User: The target is a Rieske domain-containing protein, and the binder is a nanobody, numbered sequentially along its chain.

Target: MTASYAAQPQIKHVRGFRPSMDPGISEQDDEKKYTSVCVGREEDIRKSERMTAVVHDREVVIFYHKGEYHAMDIRCYHSGGPLHLGEIEDFNGQSCIVCPWHKYKITLATGEGLYQSINPKDPSARPKWCSKGVKQRIHTVTVDNGNIYVTLSKEPFKCDSDFYATGEFKVIRSSS

Starting binder: EVQLVESGGGLVQAGGSLRLSCVASGIELDDGLTAWYRQPPGNERDWVATIQFDETSYADSVKGRFTVSRDNAKNTLYLQMNSLEPEDTATYYCWDLEDNIWGQGTLVTVSS

Backbone model:
């Protein structure tokens, strides 16, 4: 159950001022893409520990890892690679999905791009782990009565994965 | 088998140019950290240039003369060497961080 009665917030829904808004047109359409969508049941993900879905016309992947669900854009922020075909590995104490195309490492929890840097004058020294910041958009997963729901992120910052979220950038390669 | 294979070395007059290639097999270079190093005769190996993602960096001795690049479709790292000097004489090696492997090297000799 993800939709339930909210407490009675009579003041919260007063029709207020939306000064620059055109009344009665399109505002509802813009907000529909942020409502939760049922993408499947928990038993559907048990064996593979991952599933794919289309949520309001946006392709996502859901991972179940170490008892937690994580949802993100399915196409890697770098070049649109298919994250659902990648491996999950730990780097610098963080679980990451590794894109099968170019081995980009994306934290499951925050969507940060991790990479290593070196001192070029000493390539035998241990590399350092660095972050490019948030690059892959993370979406919210909720579970209600055995159903898995995804709600798309509307965080206002730009994520590089947004570039590949259009349907015309779907580039799927079989990886073995 | 993971391999890096350099080519393009040879004898060149001072002031000339060469382009070195490093073809990777068994791995994809992608945007990972890869680099050129060189070992002058009788000396230790020195760093030359690095590329990671689309960012490049160079040793001071080669800035403005050498350009590192990568063609991911050909899985190949390049080093364009211009305005060569006798001090650039060395065996040139490519190196990949992810698998920590070196190529076999290609000899560049710059005659005065």
């Amino acid at each position: 159950m993800t939709a339930s009665y909210a407490a009675q917030p009579q003041i919260k829904h007063v029709r207020g001022f939306r000064p620059s808004m055109d009344p009665g047109i399109s505002e509802q359409d813009d907000e529909k893409k942020y409502t939760s969508v049922c993408v499947g049941r928990e038993e559907d993900i048990r064996k593979s520990e991952r599933m794919t879905a289309v949520v309001h016309d946006r392709e996502v992947v859901i991972f179940y890892h170490k008892g937690e669900y994580h949802a993100m854009d399915i196409r890697c922020y770098h070049s649109g690679g298919p994250l659902h075909l990648g491996e999950i590995e730990d780097f610098n104490g963080q679980s990451c999905i590794v894109c099968p195309w170019h081995k980009y490492k994306i934290t499951l929890a925050t969507g940060e791009g991790l990479y290593q840097s070196i001192n070029p004058k000493d390539p035998s020294a241990r590399p350092k782990w660095c972050s490019k910041g948030v690059k892959q958009r993370i979406h919210t997963v909720t579970v209600d009565n055995g159903n898995i729901y995804v709600t798309l992120s509307k965080e206002p910052f730009k994520c590089d994965s947004d570039f590949y979220a259009t349907g015309e950038f779907k580039v799927i390669r079989s990886s073995s | 088998e993971v391999q890096l294979v350099e080519s393009g070395g040879g004898l060149v007059q001072a002031g000339g140019s060469l382009r070195l290639s490093c073809v990777a097999s068994g791995i994809e270079l992608d945007d990972g950290l890869t680099a050129w190093y060189r070992q002058p005769p009788g000396n230790e190996r020195d760093w030359v240039a690095t590329i990671q993602f689309d960012e490049t960096s160079y040793a001071d001795s080669v800035k403005g003369r050498f350009t590192v690049s990568r063609d991911n479709a050909k899985n190949t790292l390049y080093l364009q060497m211009n305005s060569l000097e006798p001090e650039d004489t060395a065996t040139y090696y490519c190196w990949d961080l992810e698998d920590n492997i070196w190529g076999q090297g290609t000899l560049v000799t710059v005659s005065s």

Advisor: All structures and binding effects discussed here are computed, with nothing measured.

User: Binder residue W95, in CDR3, packs against the target's I118 and P123. What does W95->F do?

Advisor: The modelled interface deteriorates sharply, so the starting design remains the running best. No reliable pose emerges. The smaller ring may cover this nonpolar patch too poorly in this design.

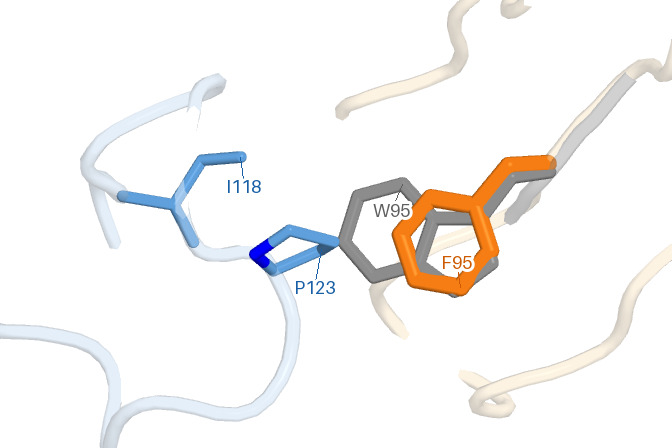
W95->F overlaid on the earlier pose near I118 and P123, with the old side chain gray, the new one orange and target residues blue. In every panel, a dashed line is a polar contact in that particular model; the text goes by what most predictions agree on, which may be fewer bonds.

User: Also in CDR3, L97 lies against the target's Q116, I118 and P127. What about L97->P?

Advisor: This variant is a better predicted binder and becomes the running best. P97 keeps I118 and P127, and the pose shifts. The binder's L33 and Q52 now pack against Q116, and Q52 against Y115 too, while D30 leaves H102 and D31 leaves Y104. Proline may stiffen the loop while still offering a nonpolar surface.

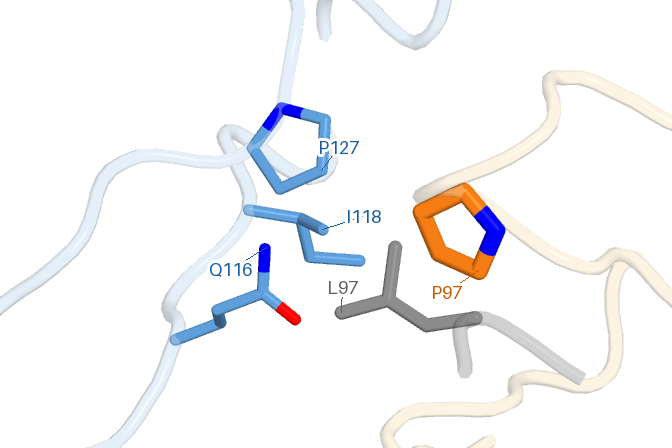
L97->P with the target's Q116, I118 and P127.

User: In this pose, F53 in CDR2 rests on the target's K103, Y104 and Y115. How does F53->I fare?

Advisor: It is inferior by the score. I53 touches H102 and Y104 but loses K103 and Y115, and the binder's D54 comes away from H102. A branched aliphatic group probably cannot span the surface that the flat ring covers.

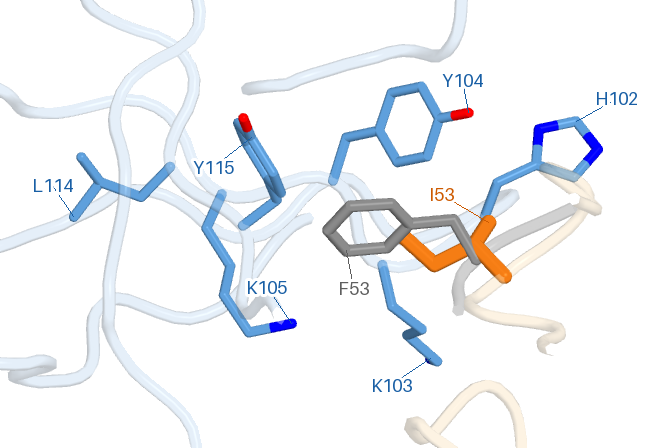
F53->I beside target residues including H102, K103, Y104 and Y115.

User: Its neighbor D54 hydrogen-bonds to the target's H78 and Y104 and contacts H102. What happens with D54->Y?

Advisor: The mutation is computed to be strongly unfavorable. Y54 retains the H102 contact but neither hydrogen bond. The short carboxylate seems to place its oxygens where a bulky phenol cannot.

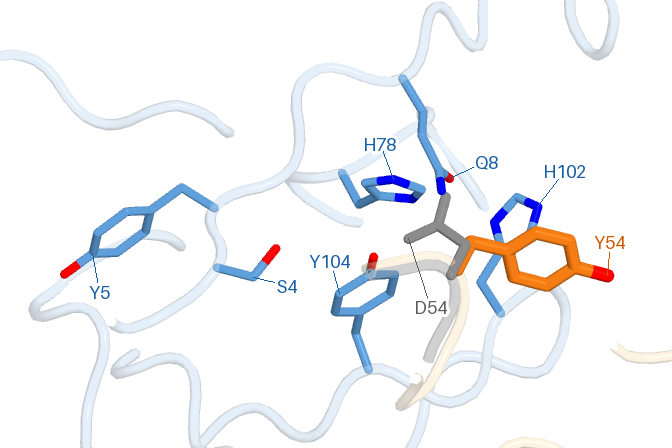
D54->Y beside target residues including H78, H102 and Y104.

User: And F53->Y, at the ring that meets the target's K103, Y104 and Y115?

Advisor: That gives a poorer predicted binder. Y53 stays on K103 and Y104 and adds a hydrogen bond to the target's L114 backbone, but loses Y115. The new bond apparently does not repay the lost packing.

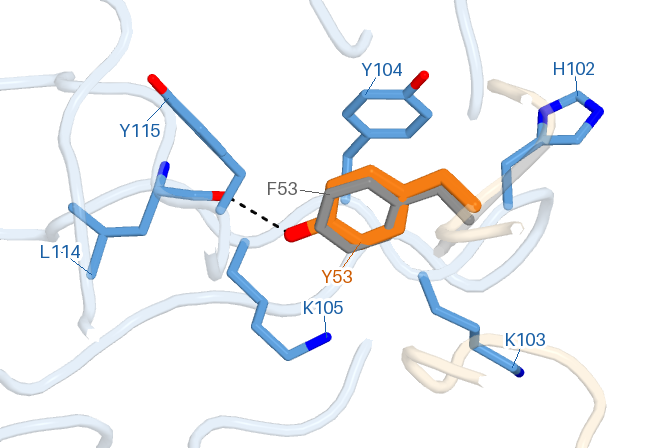
F53->Y with the target's K103, Y104, L114 and Y115.

User: E98 in CDR3 has a hydrogen bond to the target's Q116 and a salt bridge with R126. What comes of E98->I?

Advisor: The modelled interface is essentially unchanged in quality, and the running best keeps E98. I98 gives up both polar links and settles against P127, which the binder's P97 no longer touches. The new nonpolar contact may offset those losses.

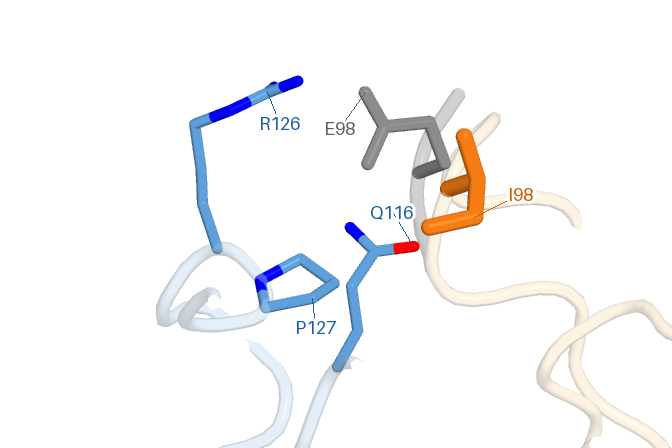
E98->I with the target's Q116, R126 and P127.

User: D31 in CDR1 now contacts the target's H102 and K103, while W95 sits on I118 and P123. What about D31->N/W95->F?

Advisor: The modelled interface improves, and both mutations enter the running best. N31 keeps the same partners without the negative charge, and F95 touches only P123. These contacts do not explain the gain, and neither mutation can take the credit. W95->F alone was strongly unfavorable before P97 was present, so its effect may depend on the surrounding sequence.

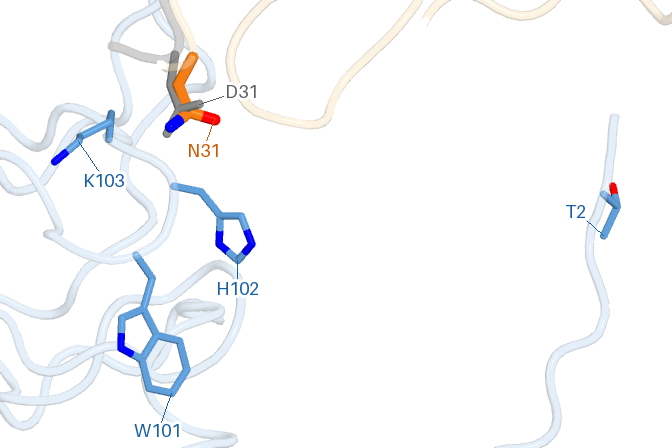
D31->N beside target residues including W101, H102 and K103.

User: D30, also in CDR1, leans on the target's K103. How does D30->A compare?

Advisor: It is about level by the score, so D30 stays. A30 only grazes K103, which suggests that this contact contributes little.

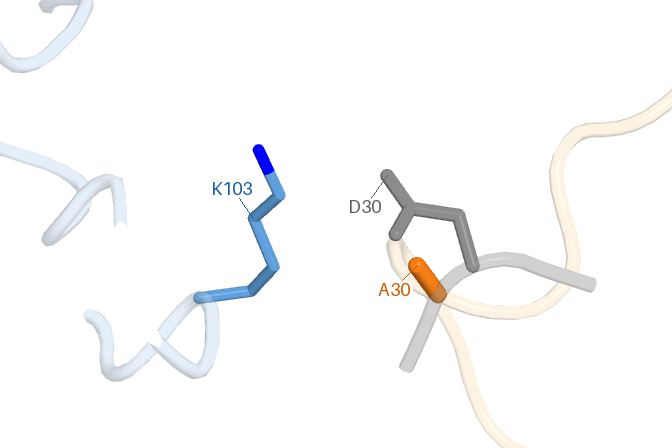
D30->A with the target's K103.

User: What does F53->H do to the binder's packing against K103, Y104 and Y115 on the target?

Advisor: The variant is a much poorer predicted binder. H53 still meets K103 and Y104, and it hydrogen-bonds to K105 and the K103 backbone. However, Y115 is lost, as is the bond from the binder's D54 to H78. A smaller, polar ring seems a weak substitute for nonpolar coverage here, even with added hydrogen bonds.

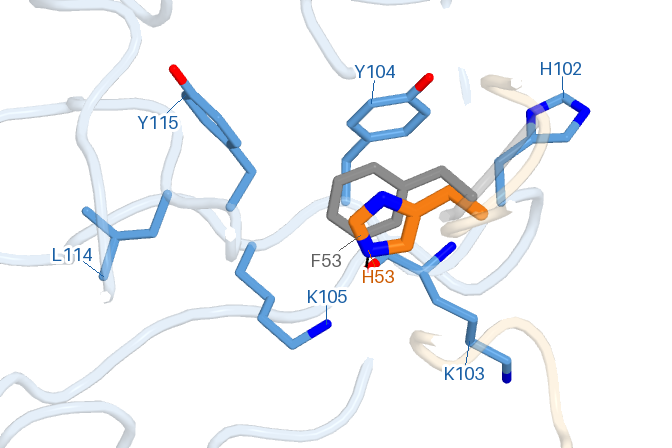
F53->H with the target's K103, Y104, K105 and Y115.

User: E55 in CDR2 packs against and hydrogen-bonds to the target's Y104, and forms a salt bridge with K132. What is the effect of E55->K?

Advisor: The modelled interface deteriorates greatly, and the binder has no dependable placement. Reversing the charge would remove the salt bridge and put a positive group near K132, a likely source of repulsion.

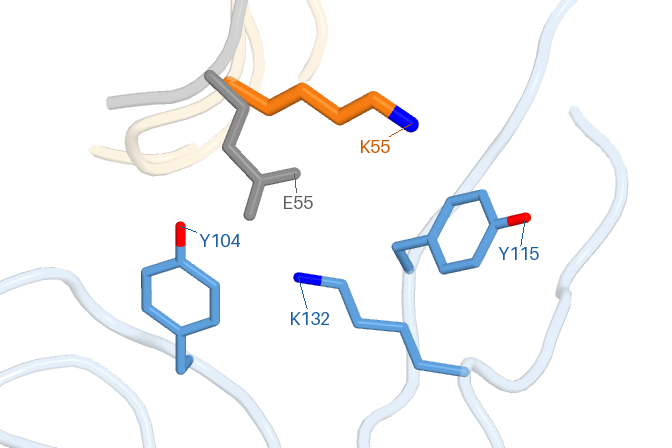
E55->K overlaid on the earlier pose near the target's Y104, Y115 and K132.

User: In the running best, E98 touches and hydrogen-bonds to the target's Q116. What about E98->N?

Advisor: It is far inferior by the score. N98 finds no consistent partner, the pose moves, and the binder's Q52 loses its packing against Q116. Isoleucine was tolerated in an earlier design, so charge alone is an unlikely explanation. Asparagine may be too short to reach Q116 and too polar to compensate by packing.

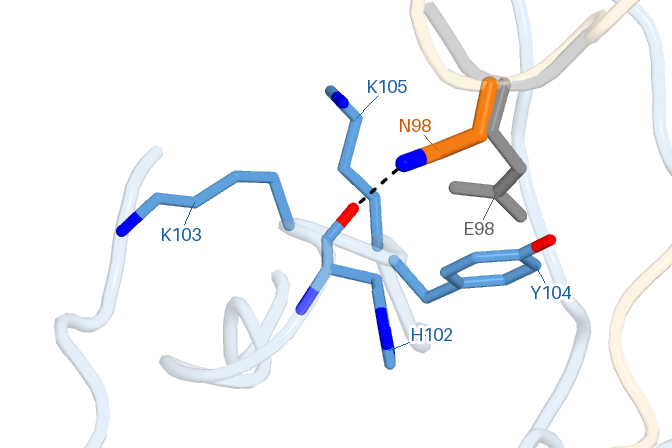
E98->N, with the old binder overlaid on the new pose and the target's H102, K103, Y104 and K105 drawn.

User: The binder's N31 lies against the target's H102 and K103. How does N31->G turn out?

Advisor: The change is computed to be favorable, and G31 joins the running best. Glycine only brushes H102, K103 and K105, so added contact does not account for it. Removing the side chain may relieve crowding or let CDR1 adopt a more suitable backbone shape.

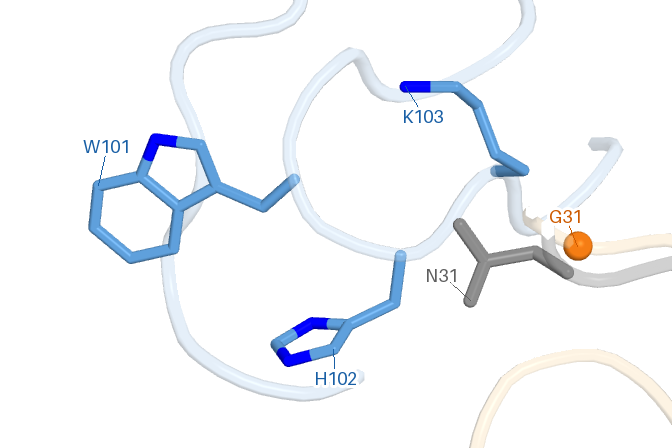
N31->G with the target's W101, H102 and K103.

User: F53 still covers the target's K103, Y104 and Y115. What happens with F53->V?

Advisor: The result is a far poorer predicted binder. Like isoleucine, V53 contacts H102 and Y104 while missing K103 and Y115. Every replacement so far loses Y115, suggesting that phenylalanine's reach and shape matter beyond simple hydrophobicity.

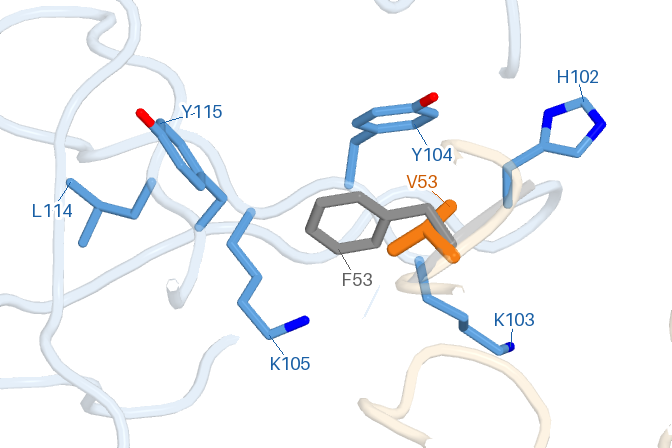
F53->V beside target residues including H102, K103, Y104 and Y115.

User: The binder's D30 now forms a salt bridge with the target's K103 as well as packing against it. And D30->H?

Advisor: The effect is computed to be roughly neutral, and D30 is retained. H30 stays against K103 and trades the salt bridge for a hydrogen bond to the target's W101 backbone. Together with the alanine result, this points to a tolerant position.

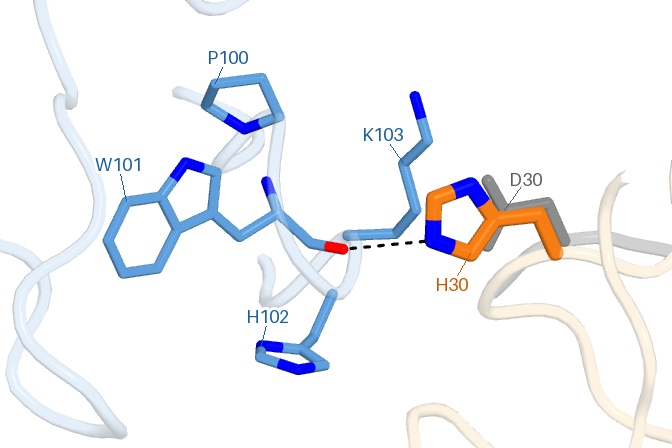
D30->H beside target residues including W101, H102 and K103.

User: P97 in CDR3 rests on the target's I118 and P127. What does P97->S do?

Advisor: The modelled interface deteriorates markedly. S97 hydrogen-bonds to Q116 and keeps P127, but loses I118. Other binder contacts rearrange: L33 moves from P127 to S117, F95 moves from P123 to P127, W47 gains I118, and Y37 loses its hydrogen bond to the P120 backbone. Proline's rigid, nonpolar ring probably helps hold this whole patch in register.

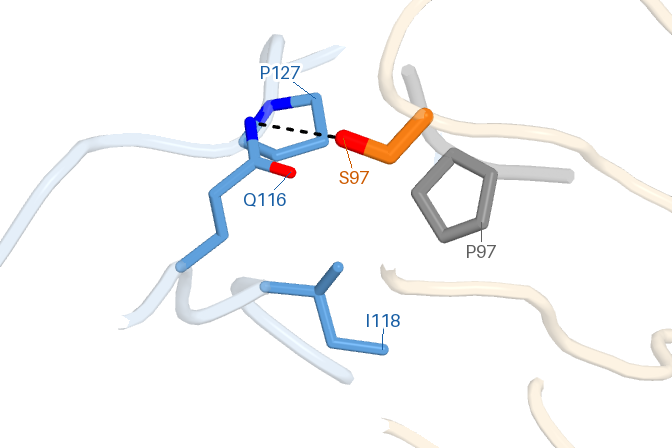
P97->S with the target's Q116, I118 and P127.

User: L33 in CDR1 contacts the target's Q116, I118 and P127, and F53 contacts K103, Y104 and Y115. What about L33->S/F53->H?

Advisor: The pair is computed to be highly unfavorable, with no trustworthy pose. Both mutations replace nonpolar groups with smaller polar ones, plausibly weakening both patches at once. F53->H was already very costly in an earlier design, so the contribution of L33->S is unknown.

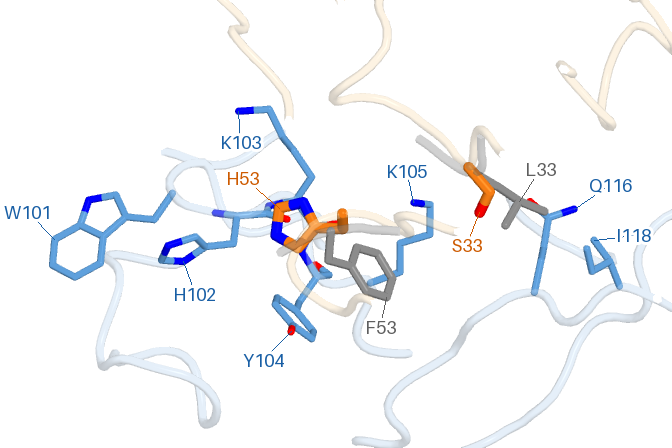
L33->S/F53->H overlaid on the earlier pose near target residues including K103, Y104, Q116 and I118.

User: The binder's G31 sits in light contact with the target's H102, K103 and K105. How does G31->P fare?

Advisor: It is inferior by the score. P31 presses on K103, while the binder's D30 loses that contact and L33 picks up S117. Proline restricts the backbone, which may deny CDR1 the shape that glycine allows.

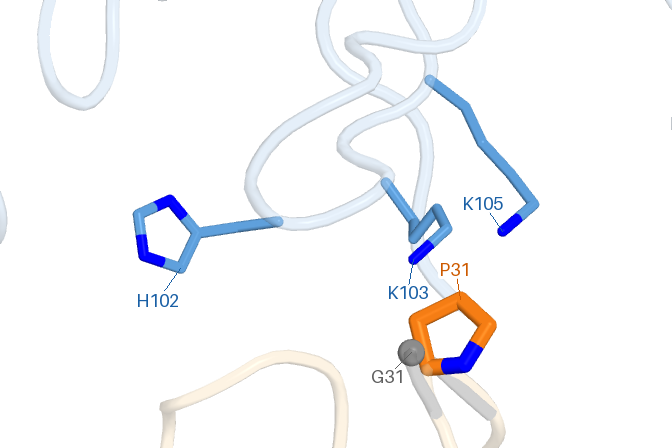
G31->P with the target's H102, K103 and K105.

User: Q52 in CDR2 packs against the target's Y115 and Q116 and hydrogen-bonds to the Q116 backbone. What comes of Q52->A?

Advisor: This is a much poorer predicted binder, for which no convincing pose is found. A methyl group has neither glutamine's reach nor its amide, so the mutation probably removes an anchor on this target strand.

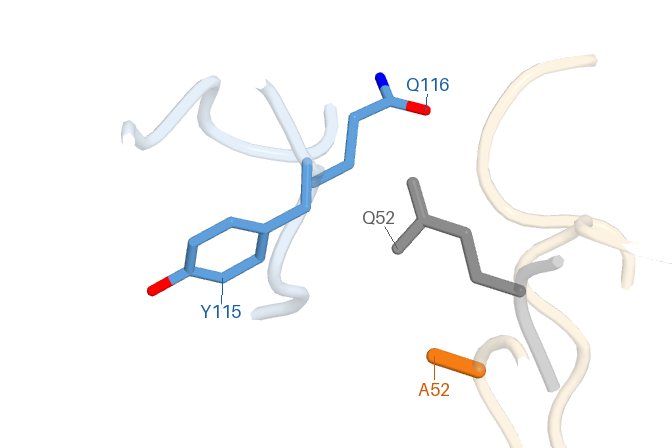
Q52->A with the target's Y115 and Q116.

User: Which design is best overall?

Advisor: It is the variant carrying D31->G/W95->F/L97->P relative to the start. It is a far better predicted binder than the starting design, and its interface is modelled with confidence.

Final binder: EVQLVESGGGLVQAGGSLRLSCVASGIELDGGLTAWYRQPPGNERDWVATIQFDETSYADSVKGRFTVSRDNAKNTLYLQMNSLEPEDTATYYCFDPEDNIWGQGTLVTVSS

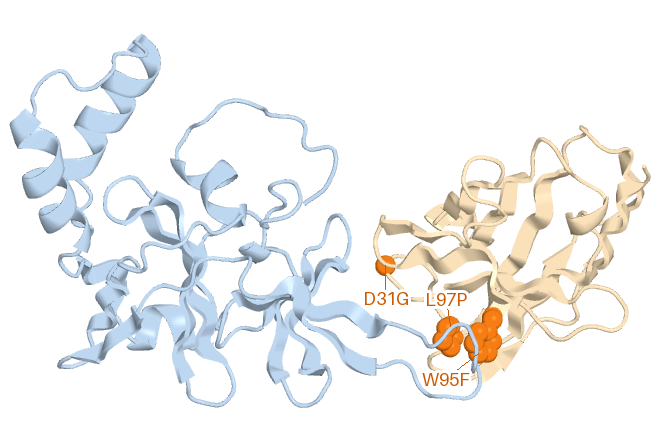
The final complex, with the target pale blue, the binder pale orange and side chains that differ from the start as orange spheres.

User: What does this target want from a binder?

Advisor: The predictions favor a closely matched CDR2. That means glutamine at 52 for the target's Y115 and Q116, phenylalanine at 53 across K103, Y104 and Y115, a short acid at 54 for H78 and Y104, and glutamate at 55 for Y104 and K132.

They also favor nonpolar cover for the target loop from I118 to P127, with proline at binder position 97. L33 and F95 share this patch, though neither is shown to be beneficial on its own. Framework residues Y37, W47 and W102 meet P120 and P123, but are untested. In CDR1, glycine does best of the residues tried at 31, while 30 accepts alanine or histidine. At 98, glutamate and isoleucine come out about equal.

The changes to avoid, by these predictions, are positive charge facing K132, a bulky ring at 54, truncation at 52, proline at 31, and short polar residues at 97 or 98. At 53, even close relatives of phenylalanine fall short, and new hydrogen bonds there or at 97 do not appear to make up for lost packing.